The target was a YtxH domain-containing protein from Alistipes.

Target sequence: MNKEKINAGIDRMAKEAKETMNLLSDKIDRATRCGNEKAARIKRSAKAGLRRTTDAVQETVDRTAERIRDKLSE

Starting antibody Fv, with each chain numbered sequentially: VH: QVQLVQSGAEVKKPGASVKVSCKAFGYIFLLYDIHWVRQAPGQGLEWVGWIFPFFGDTRYAQKFQGRVTMTRDTSISTAYMELSRLRSDDTAVYYCARTRGLAFNADASWGQGTMVTVSS VL: DIQMTQSPSSVSASVGDRVTIACQASQYIIIFLNWYQQRPGKAPQLLIYAALLLQSGVPSRFSGSGSGTDFTLTINSLQPEDFATYYCQQTFSEPWTFGGGTKLEIK

The predicted pose of the binder on its target:
């Protein structure tokens, strides 16, 4: 088991998840630039969804990374 | 290049078991979930379950609980799905797929599929 | 289980047309929705993930929109290779359920 290769893989997966969330944020911002009341309502809903998604993804990444790193240190 | 290569087609009788293999190439096998998805002839896609190869932990759709077992051999980068007590409505193409990563569980790379035919 | 309803079940269109396919979830799934294309006799291929994001290597004529329960896949300027079946999939709550599919046929 190559610990260095596994740790680098975990770091790459975490970076990809963060980049994905940034891309989603950009998409939502572009989609809601219209500025009318309907667009404002859509933006609030999308932002609430993005926050929950960001929290869930971050928790999954952190938990998985911790489990793997703990196993590697045994 | 990520590649998943599955075992060949199987013909089985009702009551038998089948074990499909999925050999992975081009990435760190341990770090990505493998999903199993099936498709009956002329029908849509149905998720069977996933395995995380590092720990070997699994989740199965409830309808398969008790009949499906997913395993892996990390030394040869191969995942397996075994389905027991086969019946005619298990006739389907069985796919393995690797997720894109930890977020969204999107199946970015698919094996070619394994046809399993259950007939009397 | 979260039920995914696709509409229409089939659509006829010509090369160059703009096609829109709808997918509705029985529960709020935020943006945990993926789109796949399946050509006859082939494995599915990922088109869109997280409702909005284009998978690497997928042509820009494909786009996804929506959040919550109502989602749309749009194909601009339809090409001959786009005649296939399209599936949405939610990954918010297990089991990861798919829509029933939308078959896109040549007119």
């Amino acid at each position: 088991m190559n610990k260095e290769k596994i740790n680098a893989g975990i770091d790459r997966m975490a970076k990809e998840a963060k980049e994905t969330m940034n891309l989603l944020s950009d998409k939502i911002d572009r989609a809601t630039r219209c500025g009318n009341e309907k667009a404002a309502r859509i933006k609030r809903s999308a932002k609430a969804g993005l926050r929950r998604t960001t929290d869930a993804v971050q928790e999954t990444v952190d938990r998985t990374a911790e489990r793997i790193r703990d196993k590697l240190s045994e | 290049q990520v590649q998943l290569v599955q075992s060949g087609a199987e013909v089985k009788k009702p009551g038998a078991s089948v074990k499909v293999s999925c050999k992975a190439f081009g990435y760190i096998f341990l770090l990505y979930d493998i999903h199993w998805v099936r498709q009956a002839p002329g029908q849509g896609l149905e998720w069977v379950g996933w395995i995380f190869p590092f720990f070997g932990d699994t989740r199965y759709a409830q309808k398969f609980q008790g009949r499906v077992t997913m395993t892996r051999d990390t030394s040869i980068s191969t995942a397996y799905m075994e389905l027991s007590r086969l019946r005619s409505d298990d006739t389907a193409v069985y796919y393995c797929a690797r997720t894109r990563g930890l977020a969204f569980n999107a199946d970015a790379s698919w094996g070619q599929g394994t046809m399993v035919t259950v007939s009397s | 289980d979260i039920q995914m309803t696709q509409s229409p079940s089939s659509v006829s269109a010509s090369v160059g047309d703009r096609v829109t396919i709808a997918c509705q979830a029985s529960q709020y799934i935020i943006i945990f929705l993926n789109w796949y294309q399946q050509r006859p006799g082939k494995a599915p291929q990922l088109l869109i993930y997280a409702a909005l994001l284009l998978q690497s290597g997928v042509p820009s004529r494909f786009s996804g929109s929506g959040s919550g329960t109502d989602f749309t896949l749009t194909i601009n300027s339809l090409q001959p290779e786009d005649f296939a079946t399209y599936y949405c999939q939610q990954t918010f709550s297990e089991p990861w359920t798919f829509g029933g599919g939308t078959k896109l046929e040549i007119k």

All structures and binding effects here were predicted computationally, and none was measured.

The first design paired heavy L31Y with light Y28E and was expected to reduce affinity sharply. Heavy Leu31 had rested against target Gly9, Ile10 and Met13, while light Tyr28 had only grazed the target. The variant had no reliable pose. Tyrosine may have been too bulky so close to the helix, but the two mutations were not separated. The starting sequence remained the current lead.

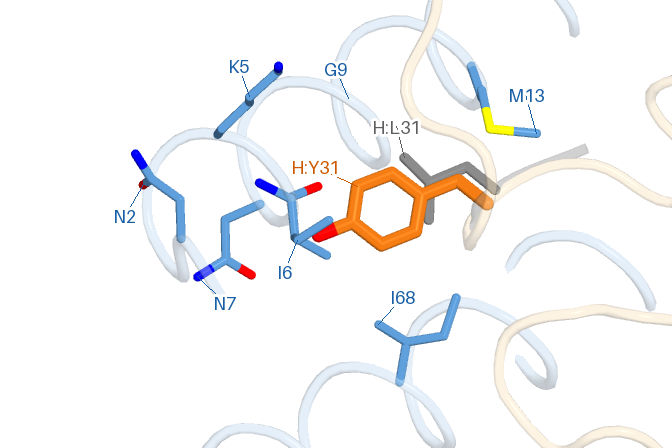
Heavy L31Y laid onto the earlier pose near target Ile6, Gly9 and Met13, with the old side chain gray, the new one orange and target residues blue. Throughout, dashed lines are the polar contacts of just the one model drawn; the discussion ignores those that don't recur across predictions.

Combining heavy L102F with light T91S left predicted affinity about the same. Heavy Phe102 met target Met13, Val61 and Thr64, just as leucine had, and light position 91 made no lasting contact either way. The ring found no new partners, and two binder residues elsewhere each lost one, so neither mutation was kept.

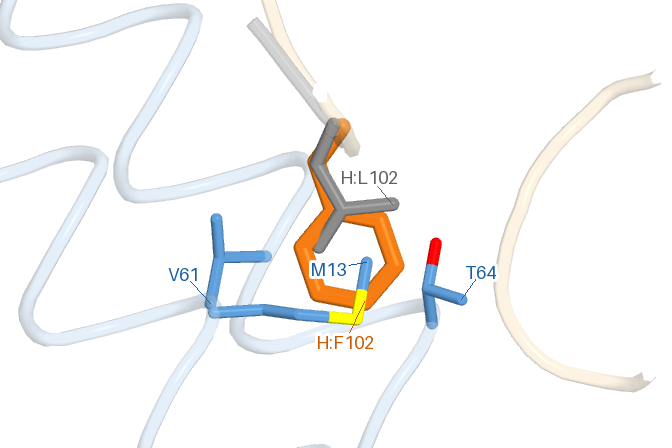
Heavy L102F beside target Met13, Val61 and Thr64.

Heavy I28R alone was expected to reduce affinity greatly. The isoleucine had leaned on target Lys5, and with arginine the antibody could not be placed with confidence. Isoleucine can cover the hydrocarbon stem of a lysine, whereas arginine probably brought two positive charges too close together.

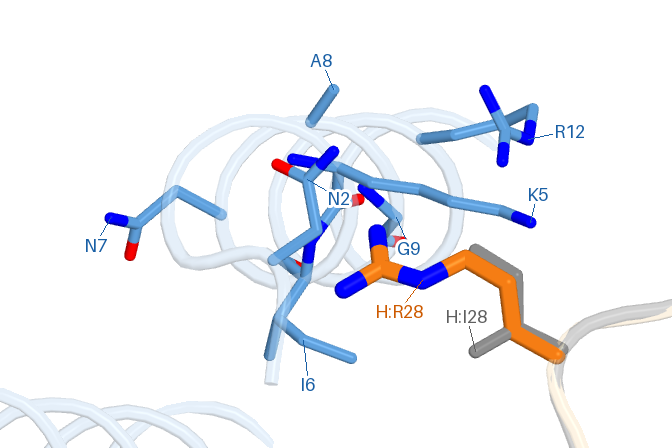
Heavy I28R overlaid on the earlier pose, near target Lys5, Gly9 and Arg12.

Light I31Y was expected to enhance affinity by a wide margin. In CDR-L1, isoleucine had touched target Leu24 and Thr53. Tyrosine kept Leu24, gave up Thr53 and added target Ile28, Gly49 and Leu50, suggesting that its ring better spanned the hydrophobic surface between two helical stretches. Light Tyr49 also gained target Thr20, while heavy Phe104 lost target Leu24. This design became the current lead.

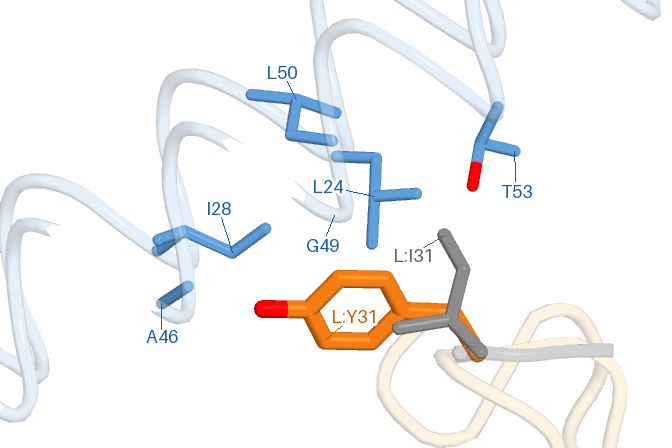
Light I31Y among target Leu24, Ile28, Gly49, Leu50 and Thr53.

With heavy F104Y, predicted affinity fell below that of the current lead. The CDR-H3 phenylalanine had sat against target Thr20, Met21 and Thr53, but tyrosine merely brushed Val57. Other contacts went too, including the salt bridge from heavy Arg100 to target Glu16. A hydroxyl is costly to bury without a hydrogen-bond partner, which may have pushed the ring out of place.

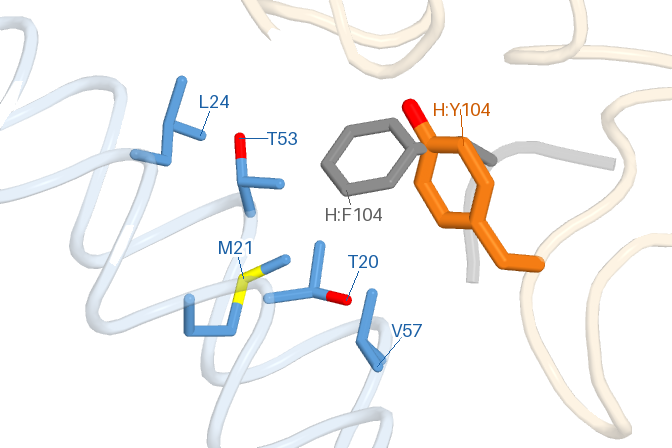
Heavy F104Y with target Thr20, Met21, Thr53 and Val57.

Heavy Y32L made no appreciable difference to expected affinity and was not carried forward. Leucine contacted target Met13 as tyrosine had, so this spot apparently needed neither the ring nor its hydroxyl.

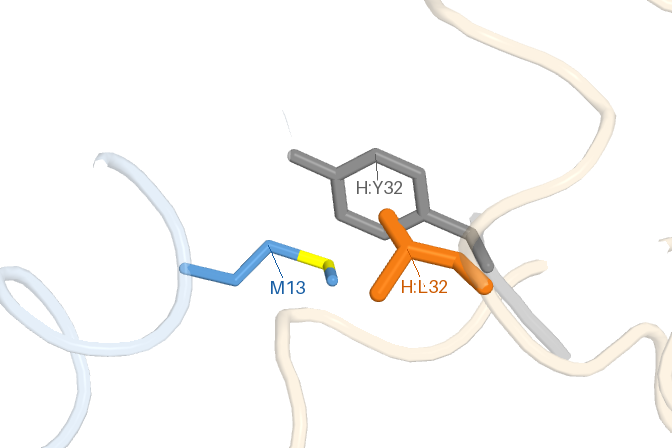
Heavy Y32L next to target Met13.

Light Y31F together with light L53D was expected to reduce affinity severely. Light Tyr31 had covered target Leu24, Ile28, Gly49 and Leu50, and light Leu53 had lain against target Leu23 and Leu24. No trustworthy pose emerged for the variant. Putting a carboxylate against two leucines was a plausible cause, though the loss of the tyrosine hydroxyl could also have mattered.

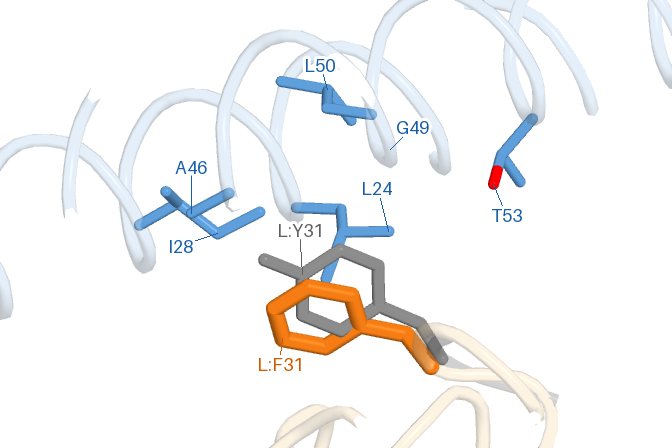
Light Y31F superimposed on the earlier pose, near target Leu24, Ile28, Ala46 and Leu50.

A design carrying heavy D107L and light F32W was expected to enhance affinity. Light Trp32 held on to target Thr53, the phenylalanine's partner, and extended to Val57, although heavy Phe54 lost target Leu72. Heavy position 107 had no stable target contact before or after. The broader indole offered the more visible explanation, but removing the aspartate could have helped indirectly. Both mutations joined light I31Y in the current lead.

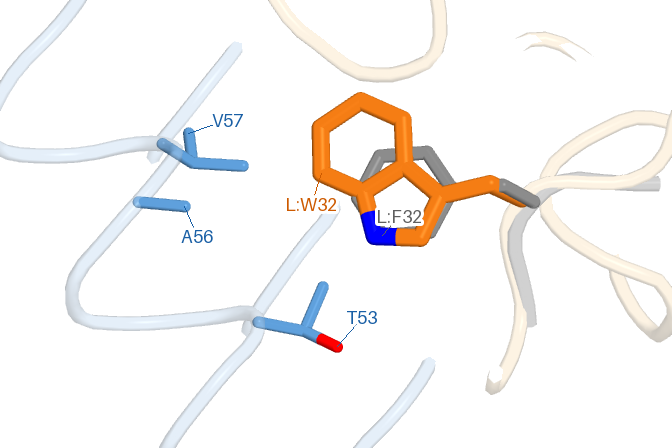
Light F32W alongside target Thr53, Ala56 and Val57.

A large drop in predicted affinity followed heavy L31K. Leucine had contacted target Gly9 and Met13 in the current lead, and the lysine variant gave no dependable pose. Glycine leaves the helix surface exposed for close packing, which likely suited a compact hydrophobic side chain better than a long, charged one.

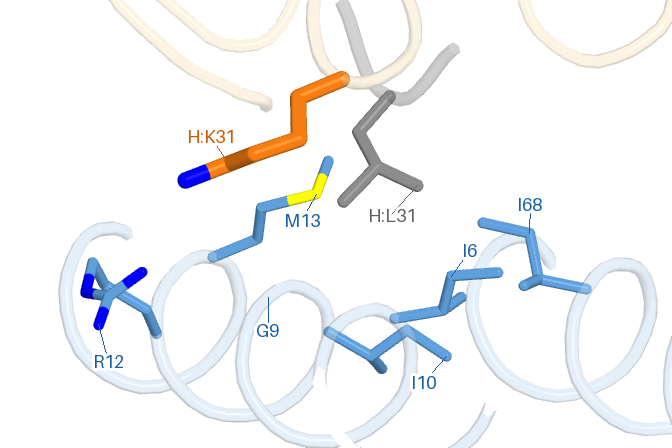
Heavy L31K near target Gly9, Ile10, Arg12 and Met13.

Two CDR-H2 mutations, heavy F52H and F54V, were together expected to reduce affinity. Heavy Phe52 had pressed against target Ile68, whereas histidine only skimmed Thr64. Heavy Val54 retained target Ile68 and Lys71 but lost Met1. New contacts from heavy Leu30 to target Met1 and heavy Leu102 to target Thr64 did not make up the difference. Shrinking both rings probably removed useful hydrophobic cover, though the share of each was unknown.

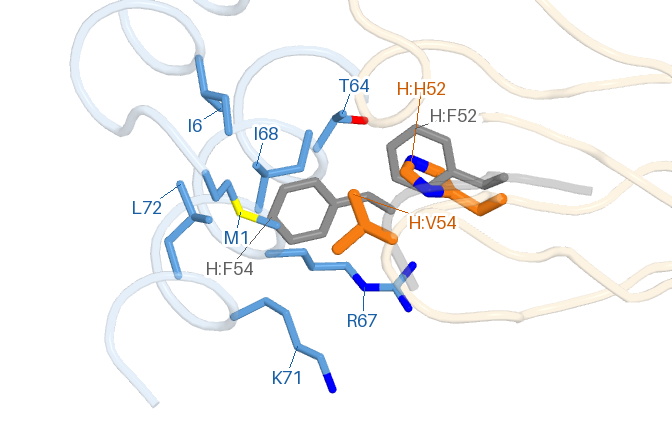
Heavy F52H and F54V with target Met1, Thr64, Ile68 and Lys71.

Predicted affinity held roughly steady with heavy F54Y plus light I30D. Heavy Tyr54 kept target Ile68 and Lys71 but not Met1. Light Asp30 stayed on target Gly49 and formed a salt bridge with Arg52, and heavy Leu102 picked up target Thr64. However, the bridge between heavy Arg100 and target Glu16 disappeared. Gains and losses may have cancelled, and the current lead was unchanged.

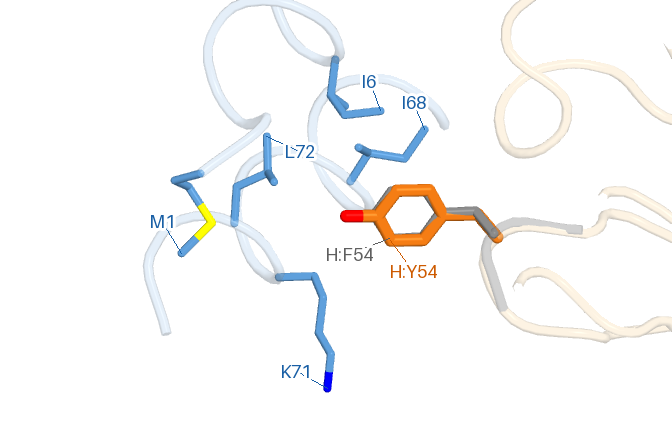
Heavy F54Y near target Met1, Ile68 and Lys71.

Heavy L102W with light W96Y was expected to enhance affinity. In the current lead, heavy Leu102 had reached only target Met13 and Val61. Tryptophan kept both and added Ile10, Thr64, Ala65 and Ile68. Heavy Phe52 gained target Thr64 and heavy Phe104 gained target Val57, while heavy Leu31 lost target Met13. The indole seemed to fill space between the helices that leucine, and earlier phenylalanine, had left open. Light position 96 had no persistent contact in either form, though an indirect contribution remained possible. Both mutations entered the current lead.

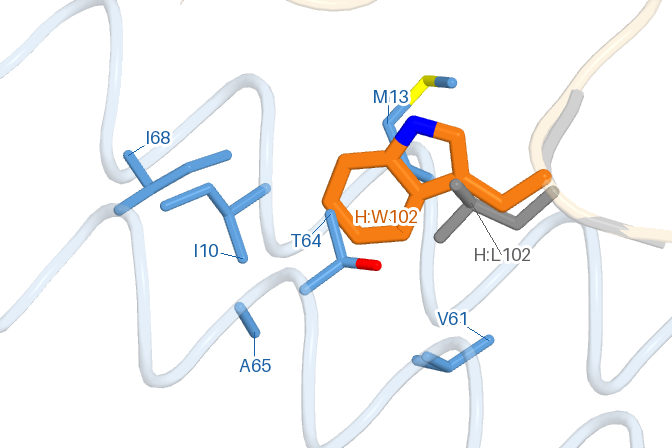
Heavy L102W among target Ile10, Met13, Val61, Thr64, Ala65 and Ile68.

For heavy L31N combined with heavy G101A, the prediction was a steep reduction in affinity. Heavy Leu31 had sat firmly on target Gly9, but asparagine made only glancing contact with Ile6, Gly9, Ile10 and Met13. Heavy Ala101, like the glycine, hardly reached target Met13 and Glu16, and heavy Phe54 gained target Ile6. A polar amide probably matched this nonpolar patch poorly, although the added methyl at heavy 101 might also have strained CDR-H3.

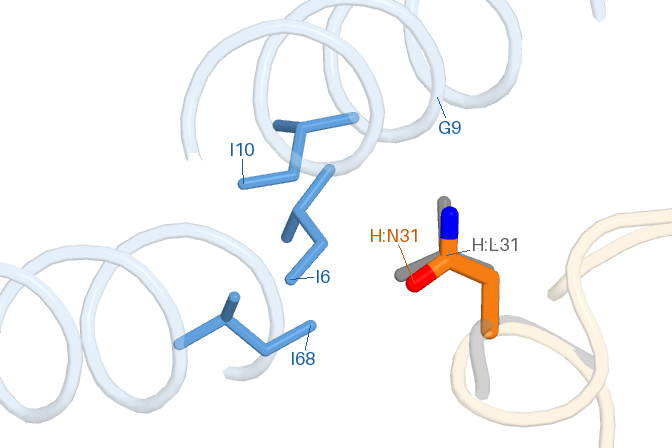
Heavy L31N beside target Ile6, Gly9, Ile10 and Ile68.

Light Y28K and light Y49F together were expected to leave affinity essentially unchanged. Lysine gave up light Tyr28's faint contact with target Arg52, which light Ile30 also lost. In the framework, light Phe49 met target Thr20 as tyrosine had, suggesting that the hydroxyl was dispensable. Neither mutation was retained.

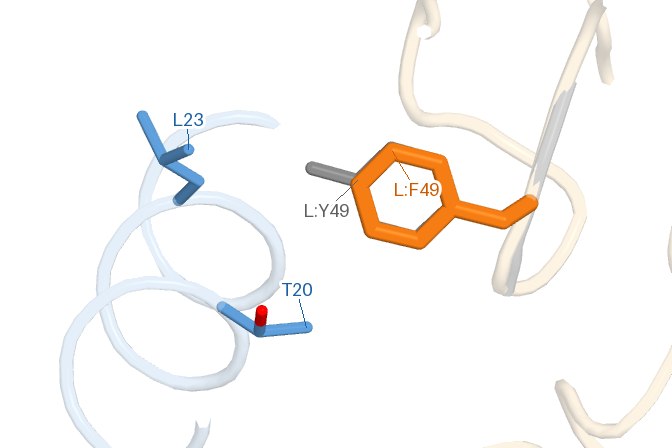
Light Y49F with target Thr20 and Leu23.

Heavy F52L was also about neutral for predicted affinity, and the current lead stood. Phenylalanine had contacted target Thr64 and Ile68, while leucine made no consistent contact, so the contacts did not explain the result. It hinted that the earlier loss with heavy F52H and F54V involved more than removing the phenyl ring at position 52.

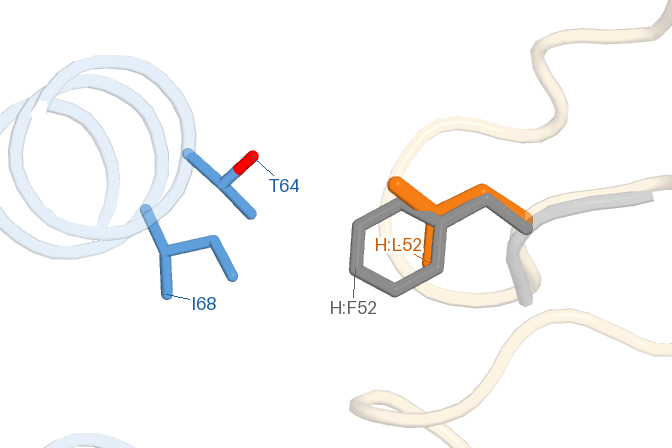
Heavy F52L near target Thr64 and Ile68.

The best design overall carried heavy L102W and D107L with light I31Y, F32W and W96Y. It had a confidently modelled interface, and its mutations were expected to enhance affinity greatly over the start.

Final sequences: VH: QVQLVQSGAEVKKPGASVKVSCKAFGYIFLLYDIHWVRQAPGQGLEWVGWIFPFFGDTRYAQKFQGRVTMTRDTSISTAYMELSRLRSDDTAVYYCARTRGWAFNALASWGQGTMVTVSS VL: DIQMTQSPSSVSASVGDRVTIACQASQYIIYWLNWYQQRPGKAPQLLIYAALLLQSGVPSRFSGSGSGTDFTLTINSLQPEDFATYYCQQTFSEPYTFGGGTKLEIK

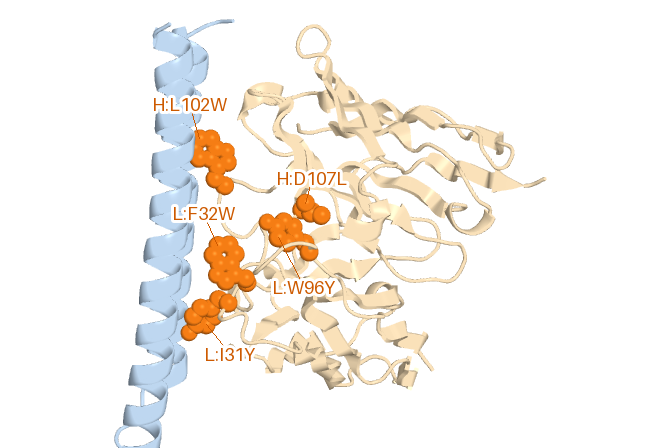
The whole final complex, with the target pale blue, the binder pale orange and side chains that differ from the start as orange spheres.

The predictions favored broad hydrophobic coverage of the target's helices, with large aromatics where they reached additional residues. Tyrosine at light 31 had the clearest support, covering target Leu24, Ile28, Gly49 and Leu50 and, in the final model, hydrogen bonding to the backbone of target Ala46. Tryptophan was favored at heavy 102, between target Met13 and Val61, and at light 32, over target Thr53 and Val57, though each arrived with a second mutation. Phenylalanine suited heavy 104, and aliphatic side chains suited heavy 28, heavy 31 and probably light 53. Heavy Phe54 and Phe55 covered target Ile68 and Lys71, while salt bridges joined heavy Arg100 to target Glu16 and heavy Asp57 to target Arg67. Heavy 32 and 52 both tolerated leucine.

The changes most clearly disfavored were positive charge at heavy 28 or 31 and a hydroxyl on the ring at heavy 104. Paired mutations also argued, less directly, against tyrosine or asparagine at heavy 31, aspartate at light 53, and shrinking heavy 52 and 54 together.